A protein surface that mixes carboxylates with aromatic rings poses a double problem: a binder must cover the nonpolar groups while giving the nearby charges partners to replace the water they lose. Such a site occurred on the target here, a putative toxin-antitoxin system antitoxin component of the TIGR02293 family from Halomonas.

Target sequence: MSHNTHDRILAVVNLAADVFEDREVAISWMNRPNAALEGHTPSALCDTELGERQVRQVLHALEWGGVV

The starting binder was a nanobody of 125 residues: QVQLVESGGGVVQTGDSLMLSCTVSGHTSSTLILGWFRQTPRKQREFVAAIRWGKHRTIYGNSVKGRFTVSRDNAKNMVYLRMNSLKPEDTAVYFCAVKEISLVDGGTLLAYDYWGQGTQVTVSS

Structure prediction before any mutation:
């Protein structure tokens, strides 16, 4: 369980770093409350596969736009 | 200000290939996204494809996946859309557009800020 959560957080941080082109910015973003995630932090949502998918969807929208 | 000029449109036959170009001038950064959109008189504007200016990350609309390829040449300030296996349904005015990736906390989504004038593509049956 916690090992899977660690793996999910790492994968999402790597994606966020690719999106923002800055790993420190990505880590900061992962630990801030996010309105698109109902006030949860991205890292807290990575406890579950559903939460990780929600975080990935937010990153996708930030990169490519809200149309998808 | 970023300025975008599309070129390469024309009239082609079903099954043909065509490559569109978008010249990107003005202030750019590695965090820009360049997108291709298309518009017909009867439908809302449709997303076609997009690419990061700073790295080769791409995304495609479902209707063009496998047929269209977006690419870039930063040294020449160009973004390209290669369109293969063209169909009459691909007939549209094609626009190049740009947006910035920025950290906006929460659910604020950035729209494409700058648009070219468009280039017509007509695919005859």
């Amino acid at each position: 369980m916690s090992h899977n959560t660690h793996d999910r957080i790492l994968a999402v941080v790597n994606l966020a770093a690719d999106v923002f082109e800055d790993r420190e910015v990505a880590i900061s973003w992962m630990n801030r409350p996010n309105a698109a995630l109902e006030g949860h932090t991205p890292s807290a949502l990575c406890d579950t596969e559903l939460g990780e998918r929600q975080v990935r969807q937010v990153l996708h929208a930030l990169e490519w736009g809200g149309v998808v | 200000q970023v300025q975008l000029v599309e070129s390469g449109g024309g009239v082609v036959q079903t099954g043909d290939s065509l490559m569109l170009s978008c010249t990107v001038s003005g202030h750019t950064s590695s965090t820009l996204i360049l997108g291709w959109f298309r518009q017909t008189p009867r439908k809302q504007r449709e997303f076609v494809a997009a690419i990061r200016w700073g790295k080769h990350r791409t995304i495609y609309g479902n209707s063009v996946k496998g047929r269209f390829t977006v690419s870039r040449d930063n040294a020449k300030n160009m973004v390209y859309l290669r369109m293969n296996s063209l169909k009459p349904e691909d007939t549209a005015v094609y626009f190049c557009a740009v947006k910035e990736i920025s950290l906006v906390d929460g659910g604020t989504l950035l729209a494409y800020d700058y648009w070219g004038q468009g280039t017509q593509v007509t695919v005859s049956s």

All structures and binding effects were computational predictions, and none was measured. Numbering runs sequentially along each chain and follows no antibody convention.

Initially, basic side chains in the binder's second complementarity-determining region (CDR2) paired with target Asp18, Glu21 and Glu63. All three CDRs met target Trp64, and CDR3 also reached target Phe20. Each step modified the baseline, meaning the best design up to that point.

Benchmarked against the starting design, I59T+L103Q+G106T ranked about equally for predicted binding. Binder Thr59 still touched target Trp64, and binder Thr106 stayed peripheral. Binder Gln103 kept leucine's contact with target Phe20, adding Val25 and a backbone hydrogen bond to Arg32. These polar replacements seemed tolerable together but were not retained.

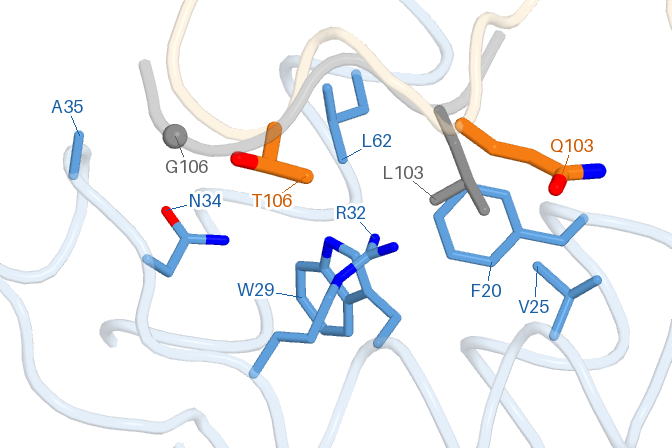
L103Q and G106T near target Phe20, Val25, Arg32 and Asn34, with old side chains gray, new ones orange and target residues blue. Dashes in these pictures mark polar contacts in a single prediction; some don't hold up in repeat predictions, and the text doesn't count them.

For K99R, the takeaway was a large predicted improvement in binding. Like lysine, this CDR3 arginine hydrogen-bonded to the backbone of target Leu62 and Glu63, but it rested against Gly65 instead of Trp64. Its broad guanidinium group may have suited the carbonyls at this helix end better than a compact ammonium group. K99R entered the baseline.

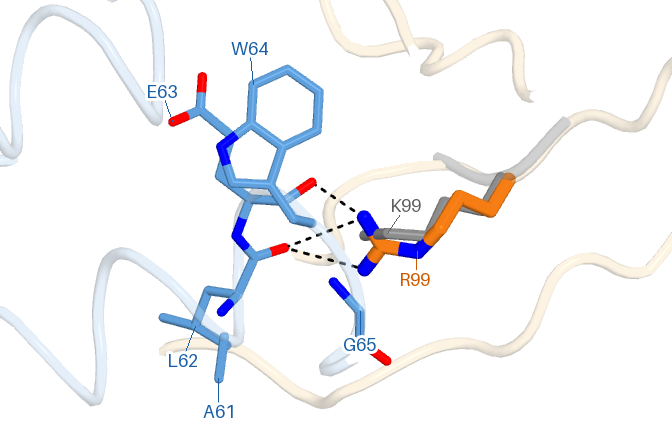
K99R beside target Leu62, Glu63, Trp64 and Gly65.

R52Y+L109N was predicted to disfavor complex formation and was dropped. In CDR2, Tyr52 hydrogen-bonded to target Glu63 and the Val19 backbone, but could not reproduce arginine's salt bridges to Glu21 and Glu63. In CDR3, Asn109 gave up leucine's contacts with target Ala61 and Gly65. Either the lost charge or the lost nonpolar contact could have been responsible.

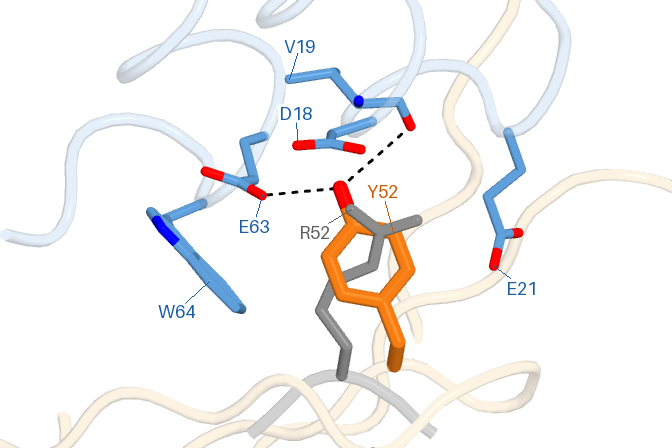
R52Y among target Asp18, Val19, Glu21, Glu63 and Trp64.

After T108P, the binder was expected to lose affinity, so the baseline stood. Thr108 in CDR3 had only grazed target Leu62, and proline made no lasting contact. Binder Arg99 also slipped off target Gly65. Proline restricts the backbone and lacks an amide hydrogen, so the cost may have arisen through loop shape.

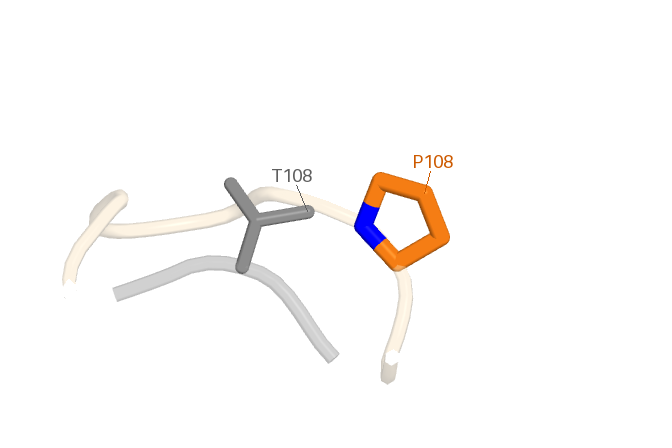
T108P, with the old binder overlaid on the new pose and no target residue near enough to draw.

I33S+T58S was computed to be favorable for binding and was carried forward. Ser33 in CDR1 preserved isoleucine's contact with target Trp64 and added a hydrogen bond to the Glu63 backbone, while position 58 in CDR2 remained marginal. Binder Tyr112 now engaged target Trp64 and binder Thr31 met target Phe20, although some backbone hydrogen bonds from binder Arg52 and Arg99 lapsed. A smaller residue at 33 perhaps let the loops settle differently, but neither substitution was tested alone.

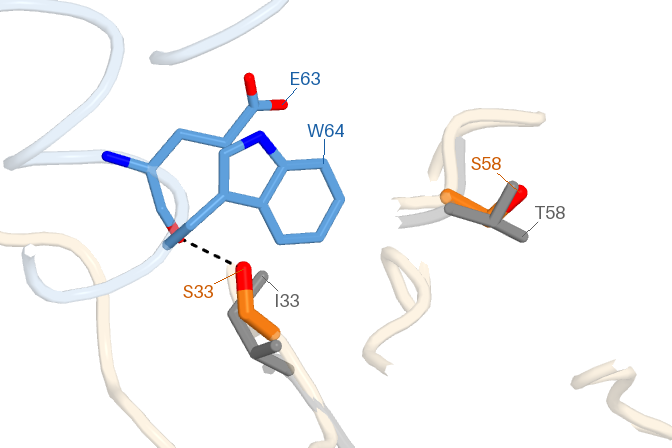
I33S and T58S near target Glu63 and Trp64.

Compared with this baseline, R52L+L103Y ranked far lower for predicted binding and was discarded. The nanobody docked differently, with its Leu52 against target Ala17 and Asp18. Binder position 103 left target Phe20 and Val25 for Ile9, Ser43 and Asp47. Removing arginine's salt bridges plausibly released an anchor, though the bulky tyrosine may also have contributed.

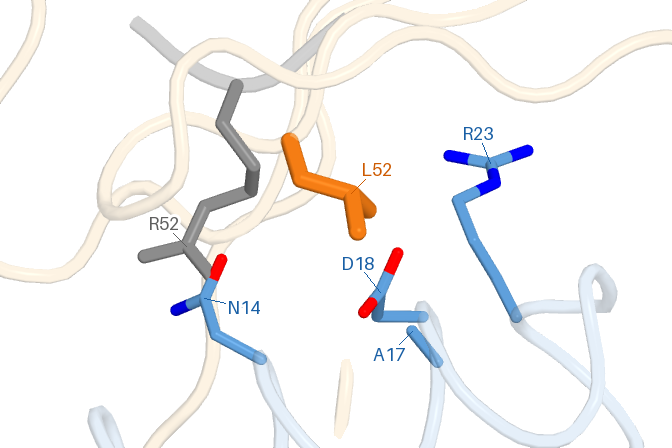
R52L near target Asn14, Ala17, Asp18 and Arg23, with the old binder overlaid on the new pose.

The next step repeated T108P on the current baseline, and modelled binding deteriorated sharply. Neither threonine nor proline held a target contact here, yet in CDR1, Ser30 lost its hydrogen bond to target Glu21 and Thr31 left target Phe20. This again suggested an indirect conformational cost, and threonine stayed.

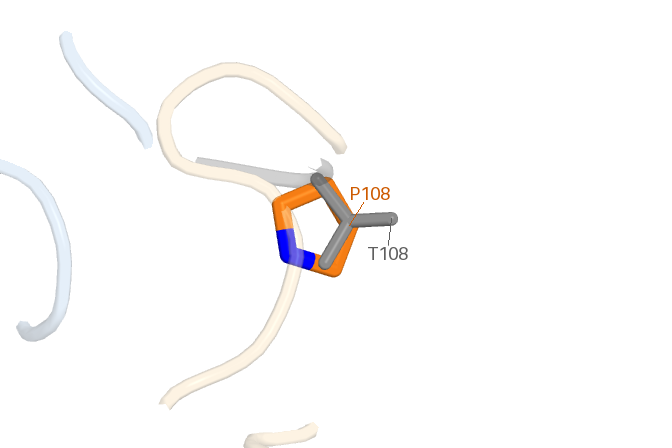
T108P, with no target residue near enough to draw.

R57N was predicted to disfavor complex formation strongly. Arg57 in CDR2 had formed salt bridges with target Asp18 and Glu63 while lying against Trp64, and asparagine kept only the tryptophan contact. A short, neutral amide apparently could not serve this acidic patch as a long cation did, and arginine was retained.

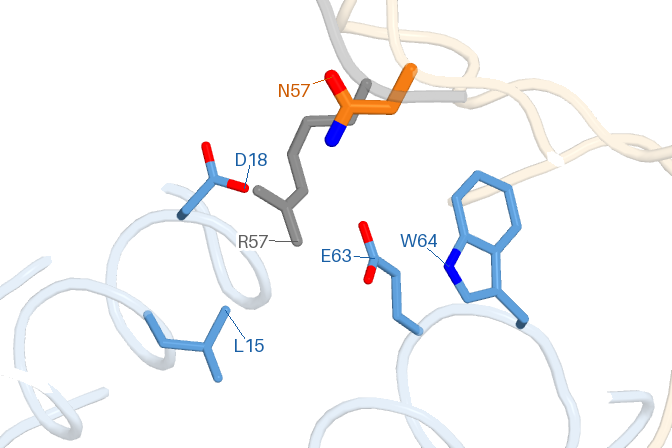
R57N beside target Leu15, Asp18, Glu63 and Trp64.

After G54R+I101L+L110A, the binder showed a computed loss in affinity, leaving the baseline unchanged. Arg54 in CDR2 gained a salt bridge to target Glu21, which glycine had scarcely reached. In CDR3, however, Leu101 kept target Phe20 but lost Glu63, and Ala110 lost a faint contact with target Gly65 and Gly66. Binder Ser33 also lost its hydrogen bond to the target. An added ion pair thus did not guarantee a net gain.

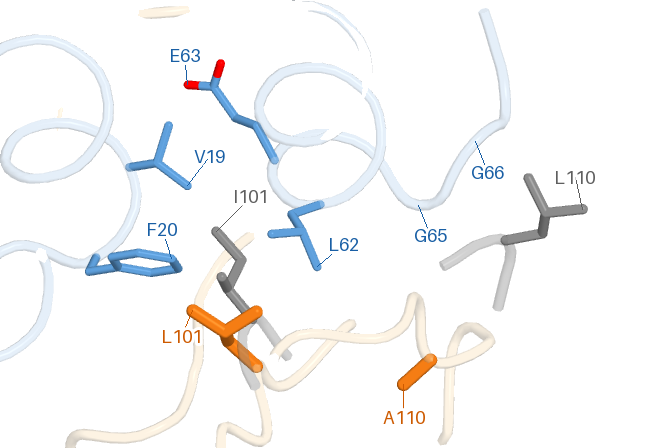
I101L and L110A near target Phe20, Glu63, Gly65 and Gly66.

I101V was highly unfavorable for predicted binding and was not kept. Binder Ile101 had spanned target Phe20 and Glu63, whereas valine merely brushed Leu62. Both side chains are hydrophobic and branched at the beta carbon, so the missing reach of a single carbon was the likeliest cause.

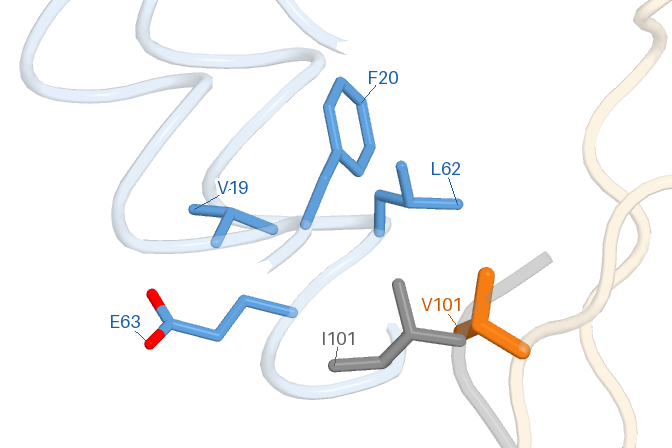
I101V among target Val19, Phe20, Leu62 and Glu63.

Set against the baseline, Y112V ranked far lower for predicted binding and was rejected. Tyr112 in CDR3 had lain against target Trp64 and hydrogen-bonded to its backbone. Valine has neither the ring nor the hydroxyl, which could explain the result, but the variant could not be placed reliably and its contacts remained unknown.

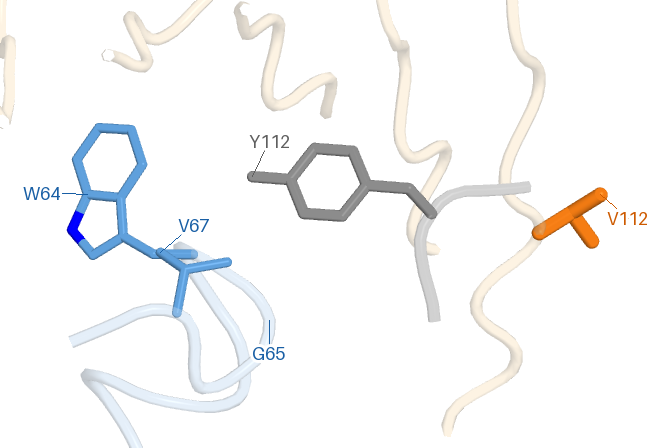
Y112V overlaid on the earlier design's pose, near target Trp64, Gly65 and Val67.

The verdict on S102L+L103P+L110V was that predicted binding improved, and all three CDR3 substitutions joined the baseline. Binder Pro103 kept leucine's contacts with target Phe20 and Val25 and added a backbone hydrogen bond to Arg32, while binder positions 102 and 110 stayed peripheral. Nearby, binder Val104 gained a backbone hydrogen bond to target Trp29, and binder Asp105 a salt bridge to target Arg32. Proline may have organized this stretch, although its contribution was not isolated.

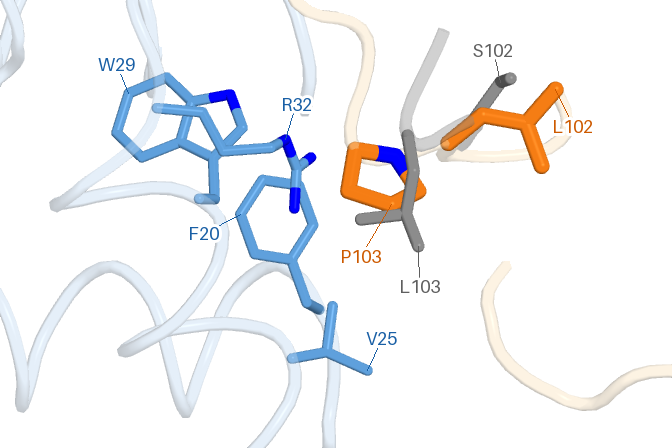
L103P and S102L near target Phe20, Val25, Trp29 and Arg32.

G106L was expected to disfavor complex formation greatly and was set aside. Gly106 in CDR3 had skimmed target Asn34, Ala35 and Ala36. Leucine instead met target Ser28 and made a backbone hydrogen bond to Arg32, in a shifted pose that cost CDR1 contacts. Since threonine had been tolerated here in an earlier combination, leucine's bulk or the remodelled loop seemed a better explanation than a strict need for glycine.

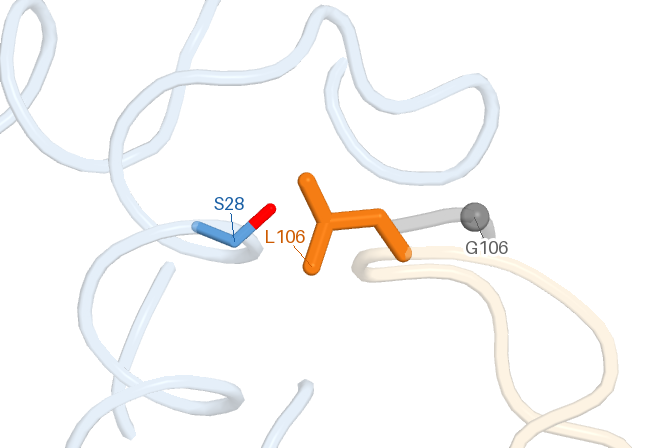
G106L near target Ser28, with the old binder overlaid on the new pose.

After Y112F, the binder was predicted to suffer a large loss in affinity, and tyrosine stayed. No dependable arrangement of the complex emerged. Because phenylalanine lacks only the hydroxyl, this step and Y112V together suggested that the hydrogen bond to the backbone of target Trp64 mattered and that a ring alone was insufficient.

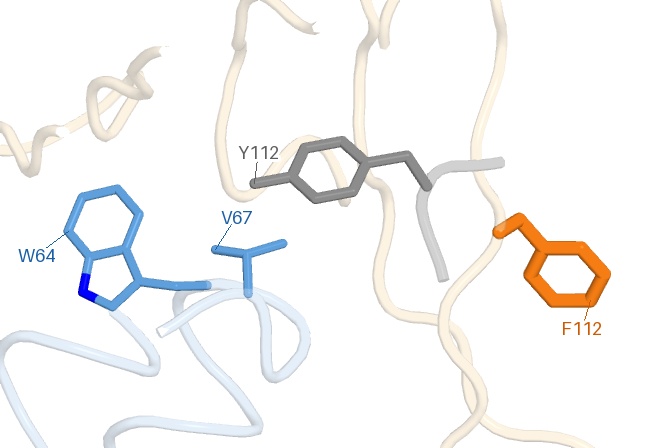
Y112F overlaid on the earlier design's pose, near target Trp64 and Val67.

T31P+G107N was strongly unfavorable for modelled binding and was dropped. Pro31 in CDR1 lost threonine's contact with target Phe20. Asn107 in CDR3 hydrogen-bonded to target Asn34, whereas glycine had only grazed Ala36. The pose shifted and binder Ile101 also left target Phe20, so uncovering that ring may have outweighed the new bond.

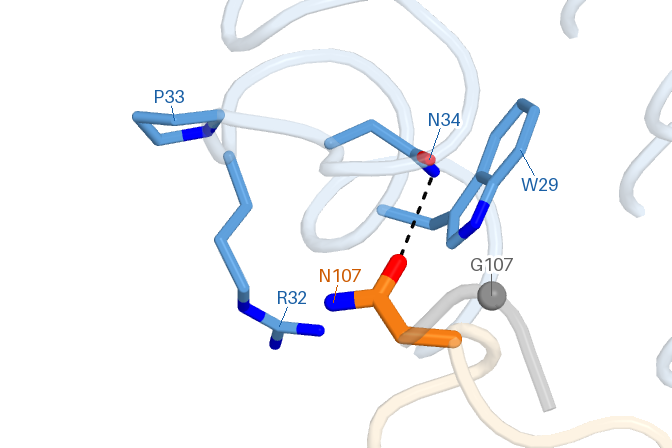
G107N near target Trp29, Arg32, Pro33 and Asn34, with the old binder overlaid on the new pose.

Benchmarked against the baseline, S30N+T31P+L109F ranked far lower for predicted binding and was not adopted. The altered CDR1 residues let go of target Glu21 and Phe20. In a shifted pose, binder Phe109 exchanged leucine's contact with target Ala61 for Phe20, Val25, Trp29 and Leu62. This aromatic contact apparently failed to compensate, although no single substitution could be blamed.

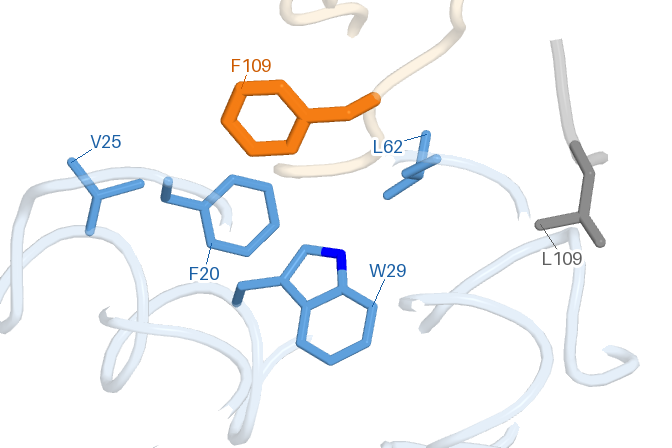
L109F among target Phe20, Val25, Trp29 and Leu62, with the old binder overlaid on the new pose.

For V104N+D105I+V110A, the conclusion was that predicted binding deteriorated severely, and the baseline stood. Binder Asn104 lost the backbone hydrogen bond to target Trp29. Binder Ile105 lost aspartate's salt bridge to target Arg32 and its backbone bond with Ala35, while binder position 110 remained marginal. Dismantling this polar network was a plausible cause, though the substitutions were not separated.

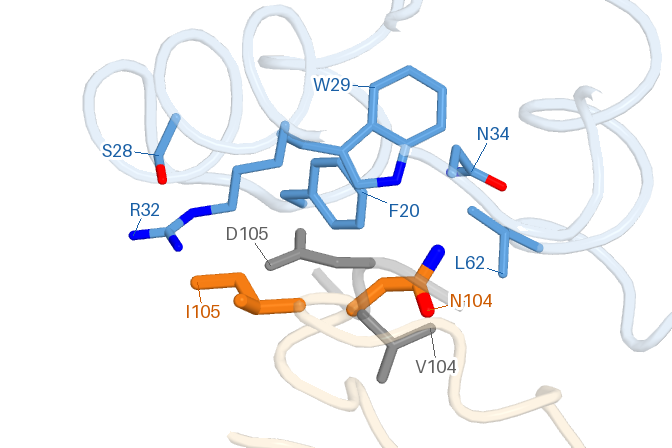
D105I and V104N near target Trp29, Arg32 and Asn34, with the old binder overlaid on the new pose.

The best design overall carried I33S+T58S+K99R+S102L+L103P+L110V. It ranked far above the start for predicted binding, and its interface was modelled with confidence.

Final sequence: QVQLVESGGGVVQTGDSLMLSCTVSGHTSSTLSLGWFRQTPRKQREFVAAIRWGKHRSIYGNSVKGRFTVSRDNAKNMVYLRMNSLKPEDTAVYFCAVREILPVDGGTLVAYDYWGQGTQVTVSS

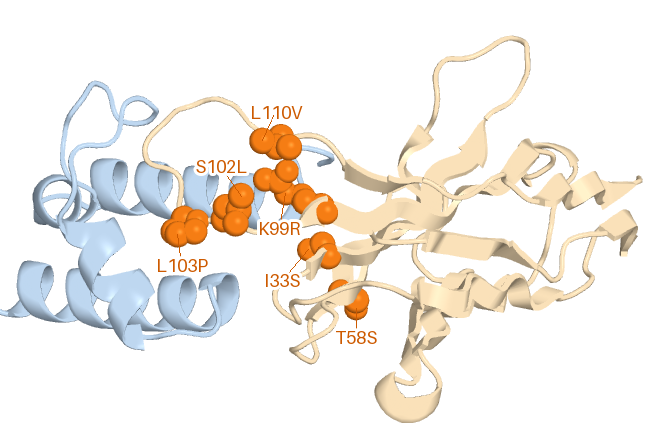
The whole final complex, with the target pale blue, the binder pale orange and side chains that differ from the start as orange spheres.

Taken together, the predictions favored long, positively charged side chains at binder positions 52 and 57, facing target Glu21 and Glu63, and arginine at 99 against the helix end. Around target Trp64 they favored binder Tyr112 with its hydroxyl and, as part of a pair of substitutions, a small polar Ser33. Target Phe20 was best served by binder Ile101, accompanied by Thr31 and Pro103, with binder Asp105 pairing with target Arg32 nearby. Binder Lys55 met target Asp18, and framework Phe37 and Phe47 covered target Val67, but these positions were never varied.

The predictions argued against neutralizing the CDR2 arginines, shortening binder Ile101, removing the hydroxyl of binder Tyr112, or placing proline at 108 or leucine at 106. New contacts did not pay when they came with the loss of CDR1's hold on target Phe20 and Glu21. The favored binder kept the charges paired, the aromatic rings covered and the exposed backbone hydrogen-bonded all at once.